# Fitting a two-helix minibinder to a sigma factor sensor

Look first at one glutamine near the end of the target chain. It is a polar residue among hydrophobic neighbours, and both helices of our starting binder reach it. The target is a sensor of an ECF-type sigma factor from Bacteroidota, and the binder is an 81-residue miniprotein.

Here is the target: MKTRIAFFIILVSSAFTAQSQDKVMLEMLKRDLKAETRAIVAEAMNVAPAKETEFWRVYSEMEVELDALIDKRAGNIQKFAENYTNLTDDVIDDLAKTYFDIEATRLKIFKKYYKRMTKIIGKKPAARFIQIMDQIQLLIDVQIAAEEPLIE

And here is the starting binder: PETEEEREARVKRQLAIIAALRKANVPIARRMAFRIIEQLAKDSPEGMSDAEIEREARKLRQLILRFANKVLDYFEVKAYQ

Structure prediction before any mutation:
Amino acid sequence: MKTRIAFFIILVSSAFTAQSQDKVMLEMLKRDLKAETRAIVAEAMNVAPAKETEFWRVYSEMEVELDALIDKRAGNIQKFAENYTNLTDDVIDDLAKTYFDIEATRLKIFKKYYKRMTKIIGKKPAARFIQIMDQIQLLIDVQIAAEEPLIE
Amino acid sequence: PETEEEREARVKRQLAIIAALRKANVPIARRMAFRIIEQLAKDSPEGMSDAEIEREARKLRQLILRFANKVLDYFEVKAYQ
Repeated sequence: MKTRIAFFIILVSSAFTAQSQDKVMLEMLKRDLKAETRAIVAEAMNVAPAKETEFWRVYSEMEVELDALIDKRAGNIQKFAENYTNLTDDVIDDLAKTYFDIEATRLKIFKKYYKRMTKIIGKKPAARFIQIMDQIQLLIDVQIAAEEPLIE
Repeated sequence: PETEEEREARVKRQLAIIAALRKANVPIARRMAFRIIEQLAKDSPEGMSDAEIEREARKLRQLILRFANKVLDYFEVKAYQ
């Protein structure tokens, strides 16, 4: 009895501290990945000097919209991890609905910025920009998927 | 709740997965970078020499690997939590 109570107190305290540190770690990762993505895009895209200011302004607007999705996705991953051993049908359905919403919103953002970039740099460079952003997203997604358990 | 033995086994498995991904990311990044720079070379009116393509692809590959490793570094820290 006393050993189980002490173990429970330690786990609760660790969870509280880990949640605070998780938020700081996530914000640092988000900042780092934004900088690295911008560096990749800069090297991968040969944007004409006359268009650079407008390209990067629109890119920064896209970054802001994608940032909100990162937060929502991180929250959904955390919810899955917290409920992994006691998944109810209601929790499973909520996780799935949130996942569908995130993916639908990402597609809407990619469609929006394909159109906006087309006006600045033309259709072919805009399509390639979207390909590069999608490949960067796939690189993140593979890492996350490798860590997630399958629903039983 | 997770026992100490269960935690040690989980951490070991997660670190093995991370190590495997670090290794797998190298050829992936190399191919991504080369294909992107090849397309830039085709788009260039002046073209690019093979040496120029290799140099720019190596630079881009390094950026892609740095990105991927920052993600894996995050998961490595989380594995111990």

Our glutamine is target Q143. Nearby lies a hydrophobic patch, including L33, I40, L139 and I140, bordered by the acidic D32, E36 and E43.

Every structure and outcome here is a computer's prediction of the interface, and none is a laboratory measurement. We compare each candidate with the parent sequence, the best design so far, and carry its swaps forward only if it comes out ahead. All swaps are in the binder.

## 1. I17M/I18M/M32K/D43Q

With I17M/I18M/M32K/D43Q, predicted binding weakens sharply. Binder M17 still meets target A146, and binder M18 settles against target E147. But the lysine at 32 only grazes target Q135, and the neutral glutamine at 43 gives up a salt bridge to target R128. Those losses may matter, though we cannot divide the blame among four swaps.

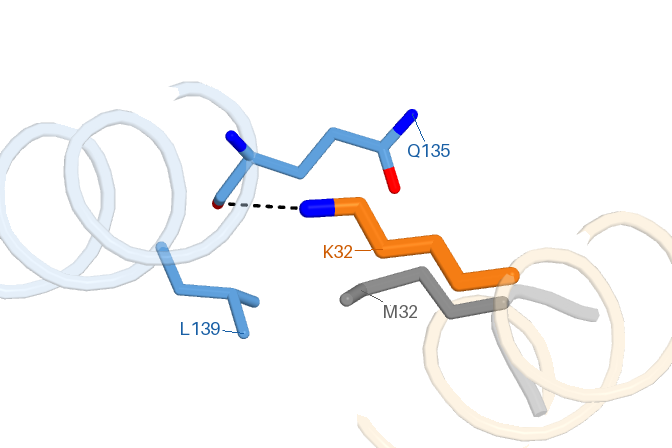
M32K near target Q135 and L139, with the old side chain gray, the new one orange and target residues blue. Each close-up shows one of several predicted models, with close polar atoms joined by dashes; only those that persist from model to model count as bonds in the text.

## 2. K42A/E56R/K59R/L63R

Next comes K42A/E56R/K59R/L63R, and predicted affinity improves. Binder E56 sits close to target E43, negative beside negative. Arginine removes that pairing and hydrogen-bonds to target N46 and the backbone of target E43 and M45.

Binder R59 keeps its salt bridge to target E43, R63 touches only target A39, and position 42 has no lasting contact either way. Relief of charge repulsion is a plausible explanation, although no swap is isolated. All four enter the parent sequence.

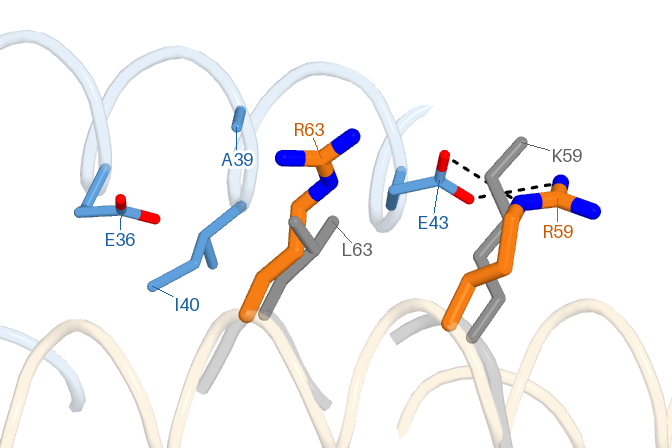
L63R and K59R beside target E36, A39, I40 and E43.

## 3. N25Q/I36V/I64G/F75W

Set N25Q/I36V/I64G/F75W against the parent sequence, and predicted binding strongly favors the parent. The longer amide at 25 loses the hydrogen bond to target Q143. Glycine at 64 leaves target I40 nearly untouched, and tryptophan at 75 only skims target I144. Valine at 36 preserves the old contacts. Glycine also tends to destabilize helices, so there are several possible culprits.

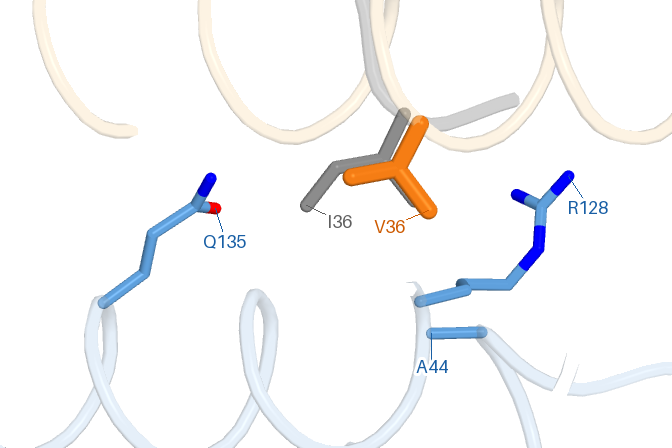
I36V with target A44, R128 and Q135.

## 4. R63L/K78R

Predicted binding with R63L/K78R holds. Leucine at 63 reaches target I40 and E43 as well as A39, and arginine at 78 forms a salt bridge with target D22. These extra contacts bring no clear gain, so the parent sequence stays.

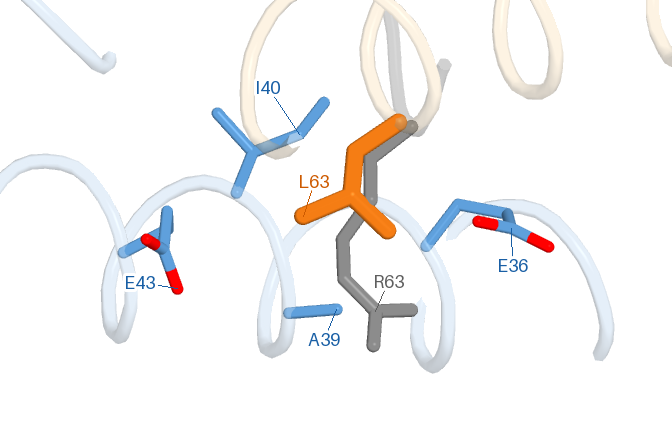
R63L among target E36, A39, I40 and E43.

## 5. A68L

If the binder takes A68L, the complex is predicted to form far less readily. The alanine rests against target L139, whereas the leucine finds no stable partner. The whole binder shifts, and its I17 leaves target A146. We can infer that there is little room here: even beside a hydrophobic target residue, a larger hydrophobic side chain need not fit.

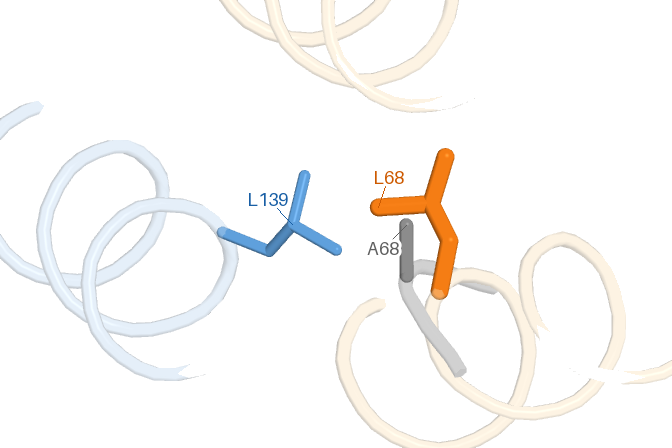
A68L next to target L139.

## 6. R63L

With R63L alone, predicted binding holds steady. Leucine adds target I40 to the contact that arginine makes with A39. The positive charge at 63 therefore looks dispensable, and this swap is unlikely to explain the gain in candidate 2.

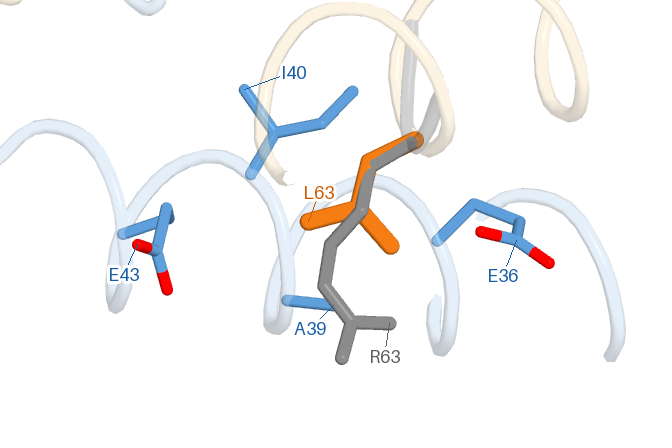
R63L shown with target E36, A39, I40 and E43.

## 7. F67L

Now we try F67L, and predicted affinity rises. This position sits in the middle of the hydrophobic patch. Both side chains touch target E36, I40, I136, L139 and I140, and leucine trades target L33 for T37. Elsewhere, binder D43 regains a salt bridge to target R128, and binder F75 reaches target E147.

Perhaps the smaller, more flexible side chain lets the helices seat better. This swap stands alone, so it earns the credit, and we carry it forward.

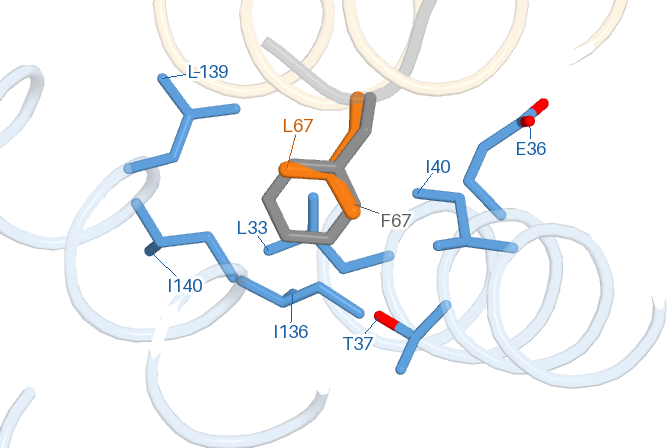
F67L surrounded by target L33, E36, T37, I40, I136, L139 and I140.

## 8. L21M/I64M

Compare L21M/I64M with the parent sequence, and the advantage in predicted binding goes to the candidate. At 21, leucine touches only target A146, while methionine spans V142, Q143 and A146. At 64, methionine keeps target I40 and adds L139.

Methionine is long and unbranched, which may help it follow this uneven surface. We cannot tell which swap matters more, and both join the parent sequence.

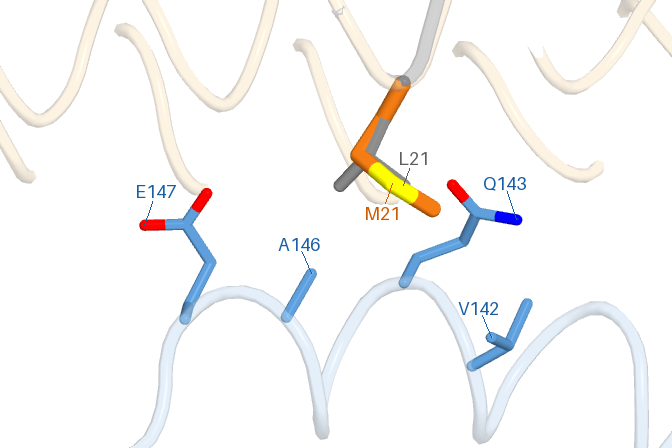
L21M facing target V142, Q143, A146 and E147.

## 9. L72F/V77L

Predicted binding with L72F/V77L worsens greatly. The larger side chains keep the same partners, target Q143 for position 72 and target M25 for 77. Elsewhere, binder A68 loses target L139, and binder Q39 and L40 each lose a contact. Crowding is possible, but the contacts do not explain so large a drop.

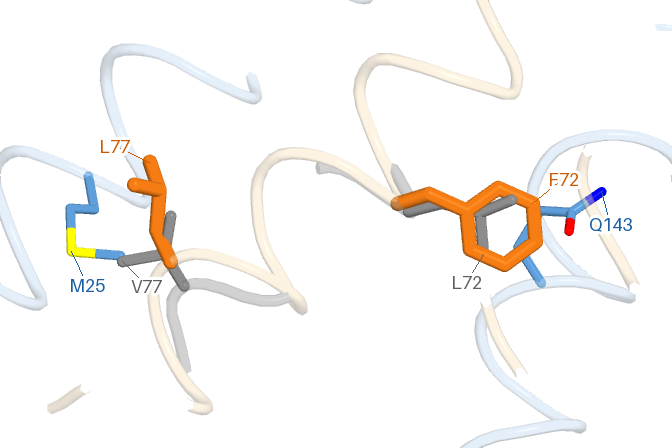
V77L and L72F with target M25 and Q143.

## 10. N25F/R63L/L72D/Q81F

Give the binder N25F/R63L/L72D/Q81F, and the modelled complex forms much less readily. Phenylalanine at 25 gives up the hydrogen bond to target Q143 and lies against target L139. Aspartate at 72 does hydrogen-bond to Q143, but brings a negative charge close to target E147.

Binder F81 gains target A18, D22 and L26, yet the pose shifts and binder M64 loses target I40. Since R63L is neutral alone in an earlier parent, suspicion falls on the other three swaps.

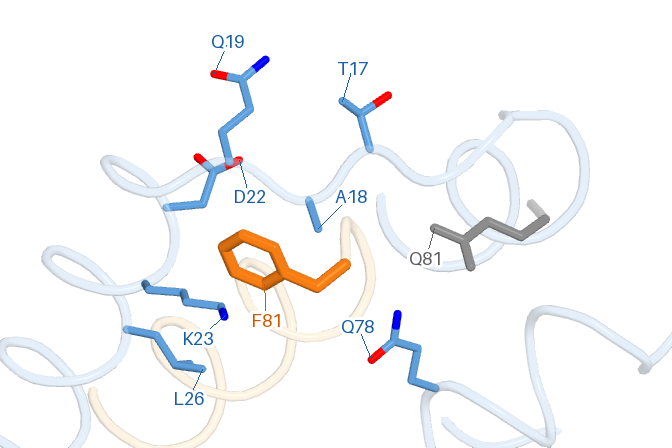
Q81F near target A18, D22 and L26, with the old binder laid onto the new pose.

## 11. I36P

With I36P, predicted binding weakens. Proline loses the isoleucine's contact with target A44. Its backbone hydrogen-bonds to target R128, but binder Q39 and D43 both let go of that arginine. Proline lacks the amide hydrogen that a helix relies on, so it may distort this stretch of the first helix.

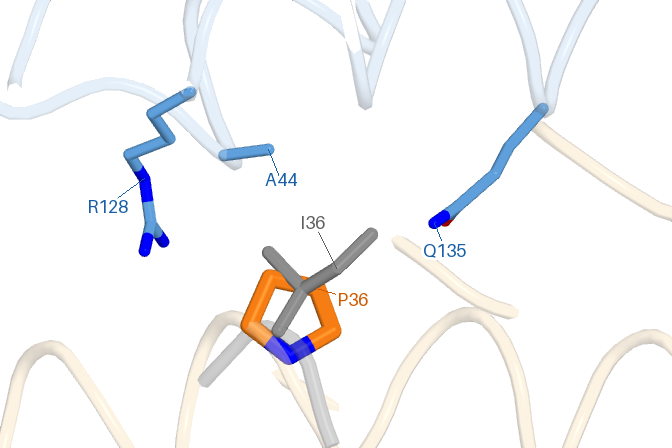
I36P beside target A44, R128 and Q135.

## 12. M64H/F75L

We turn to M64H/F75L, and predicted affinity is maintained. Histidine at 64 keeps target I40 and L139 and adds a hydrogen bond to target Q135. Leucine at 75 keeps target I144 but loses E147, which binder Q14 and I17 now reach. Position 64 apparently tolerates some polarity when the side chain still covers the patch. The parent sequence stands.

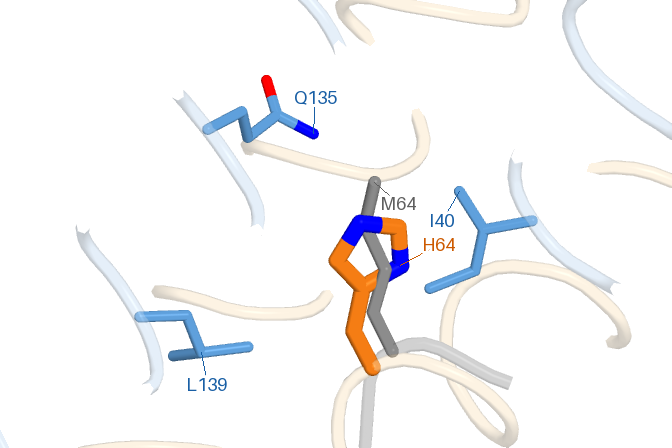
M64H with target I40, Q135 and L139.

## 13. R59G/V77I

R59G/V77I against the parent sequence is a tie in predicted binding. Glycine at 59 abandons the salt bridge to target E43, but binder R63 forms one instead, which may compensate. Isoleucine at 77 touches target M25 just as valine does.

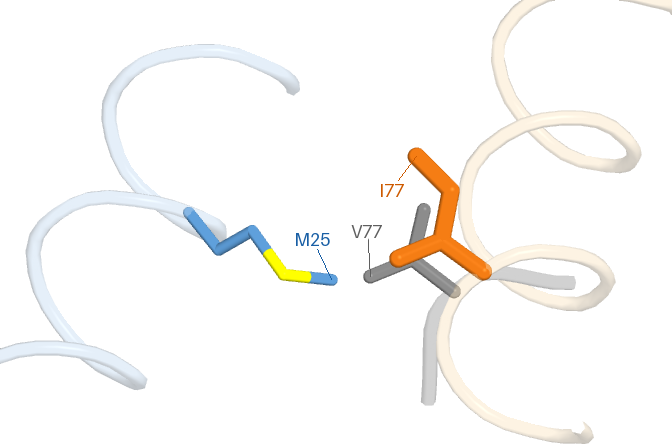
V77I against target M25.

## 14. R66V

Predicted binding with R66V stays level. Valine still touches target E36 but cannot make the arginine's salt bridge. An ion pair at the edge of an interface competes with water, which could explain why this one seems worth so little.

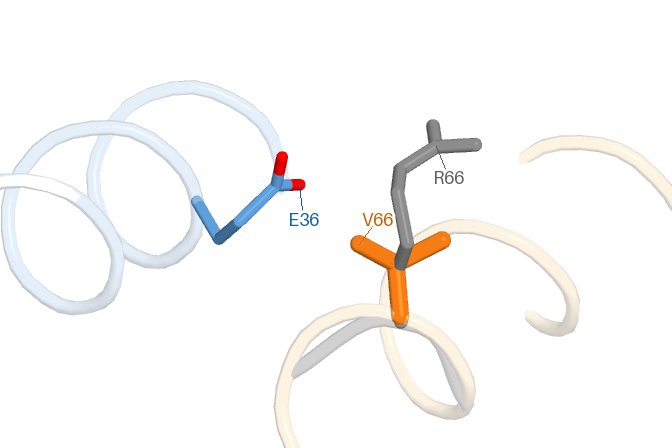
R66V next to target E36.

## 15. I17M/N25Q/R56P/V71A

If we introduce I17M/N25Q/R56P/V71A, the complex is expected to form far less readily. Binder M17 keeps target A146, and this time Q25 keeps the hydrogen bond to target Q143. Proline at 56 loses both the salt bridge and the backbone hydrogen bond to target E43, while alanine at 71 no longer reaches target L33. A disturbed helix and a gap over the patch are both plausible, but neither is tested alone.

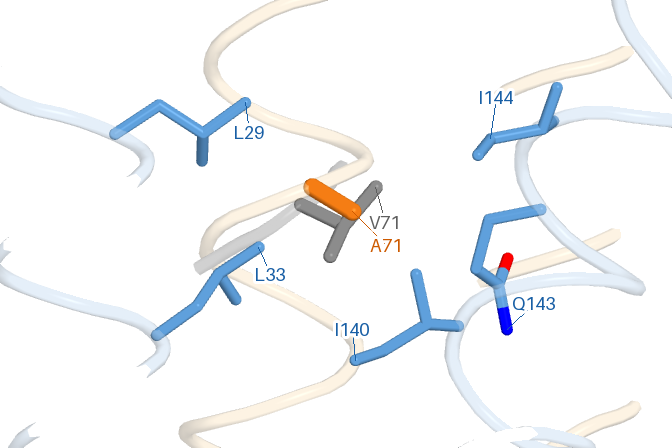
V71A among target L29, L33, I140, Q143 and I144.

## 16. L60F/R66N

With L60F/R66N, predicted binding drops. Phenylalanine at 60 adds target A44 to its contacts with I40 and E43, but binder R56 and R59 each lose a contact with that glutamate. Asparagine at 66 loses the salt bridge to target E36, as valine does without penalty. The bulky ring is therefore a reasonable suspect, though asparagine's poor fit to helices could contribute.

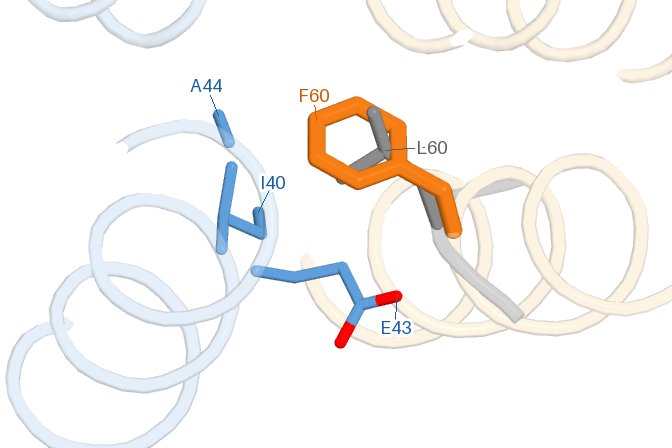
L60F with target I40, E43 and A44.

## 17. R56K

Here is R56K, and predicted affinity is unchanged. Lysine makes no lasting target contact, so the arginine's bonds to target E43 appear dispensable. This suggests that any benefit from position 56 in candidate 2 comes from replacing the negative charge more than from those particular bonds.

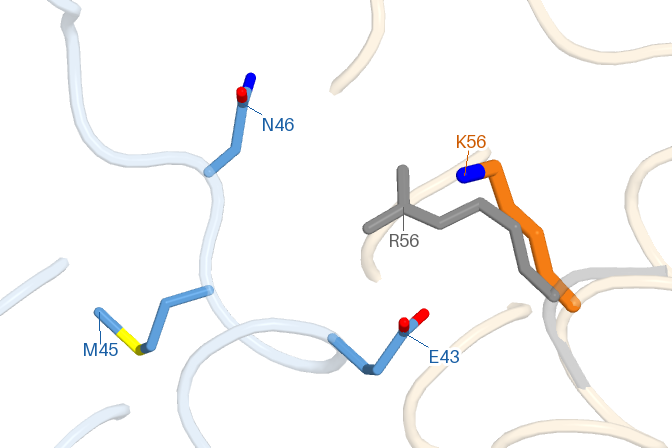
R56K near target E43, M45 and N46.

## 18. R63L/F75L

Put R63L/F75L beside the parent sequence, and predicted binding is about even. Leucine at 63 touches target A39 and I40, as arginine does in this parent. Leucine at 75 only brushes target Q143 and I144, while binder Q14 and I17 again reach target E147, perhaps making up the difference. Neither swap is kept.

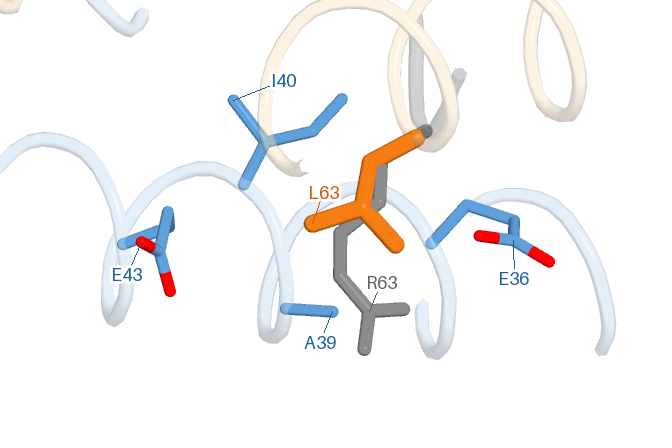
R63L alongside target E36, A39, I40 and E43.

## What this target wants

The best design overall is candidate 8, which carries L21M/K42A/E56R/K59R/L63R/I64M/F67L. Its modelled interface is confident, and it is predicted to bind far better than the start.

Its sequence is: PETEEEREARVKRQLAIIAAMRKANVPIARRMAFRIIEQLAADSPEGMSDAEIERRARRLRQRMLRLANKVLDYFEVKAYQ

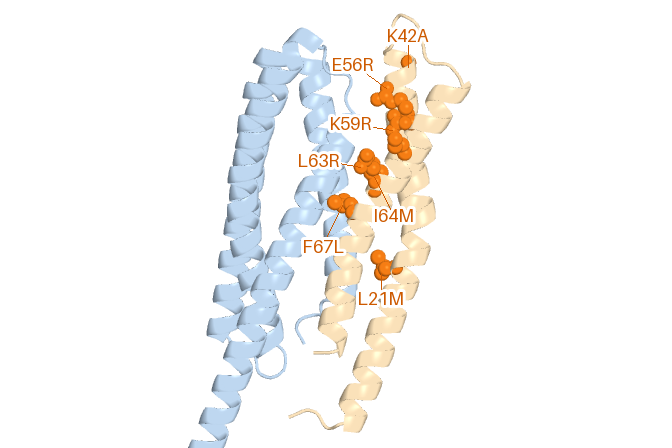
The final complex, with the target pale blue, the binder pale orange and side chains that differ from the start as orange spheres.

The predictions favor a closely fitted hydrophobic core. Binder L60, M64, L67 and V71 cover the patch formed by target L33, I40, L139 and I140. The clearest evidence, from single swaps, is for leucine over phenylalanine at 67 and alanine over leucine at 68. Methionines at 21 and 64 are favored as a pair, although histidine at 64 also appears tolerated.

Around our glutamine, target Q143, the favored design sets binder M21, N25, A68, V71 and L72, with the asparagine supplying a hydrogen bond. Every candidate that changes 25 or 72 fares far worse in the predictions, though always alongside other swaps.

At the acidic rim, the predictions favor arginine or lysine at binder 56, near target E43, while positions 59, 63 and 66 can each give up their charge. They argue against proline at 36 and, less certainly, against extra bulk at 60 or 72, lost bulk at 64 or 71, and acidic side chains beside the target's glutamates.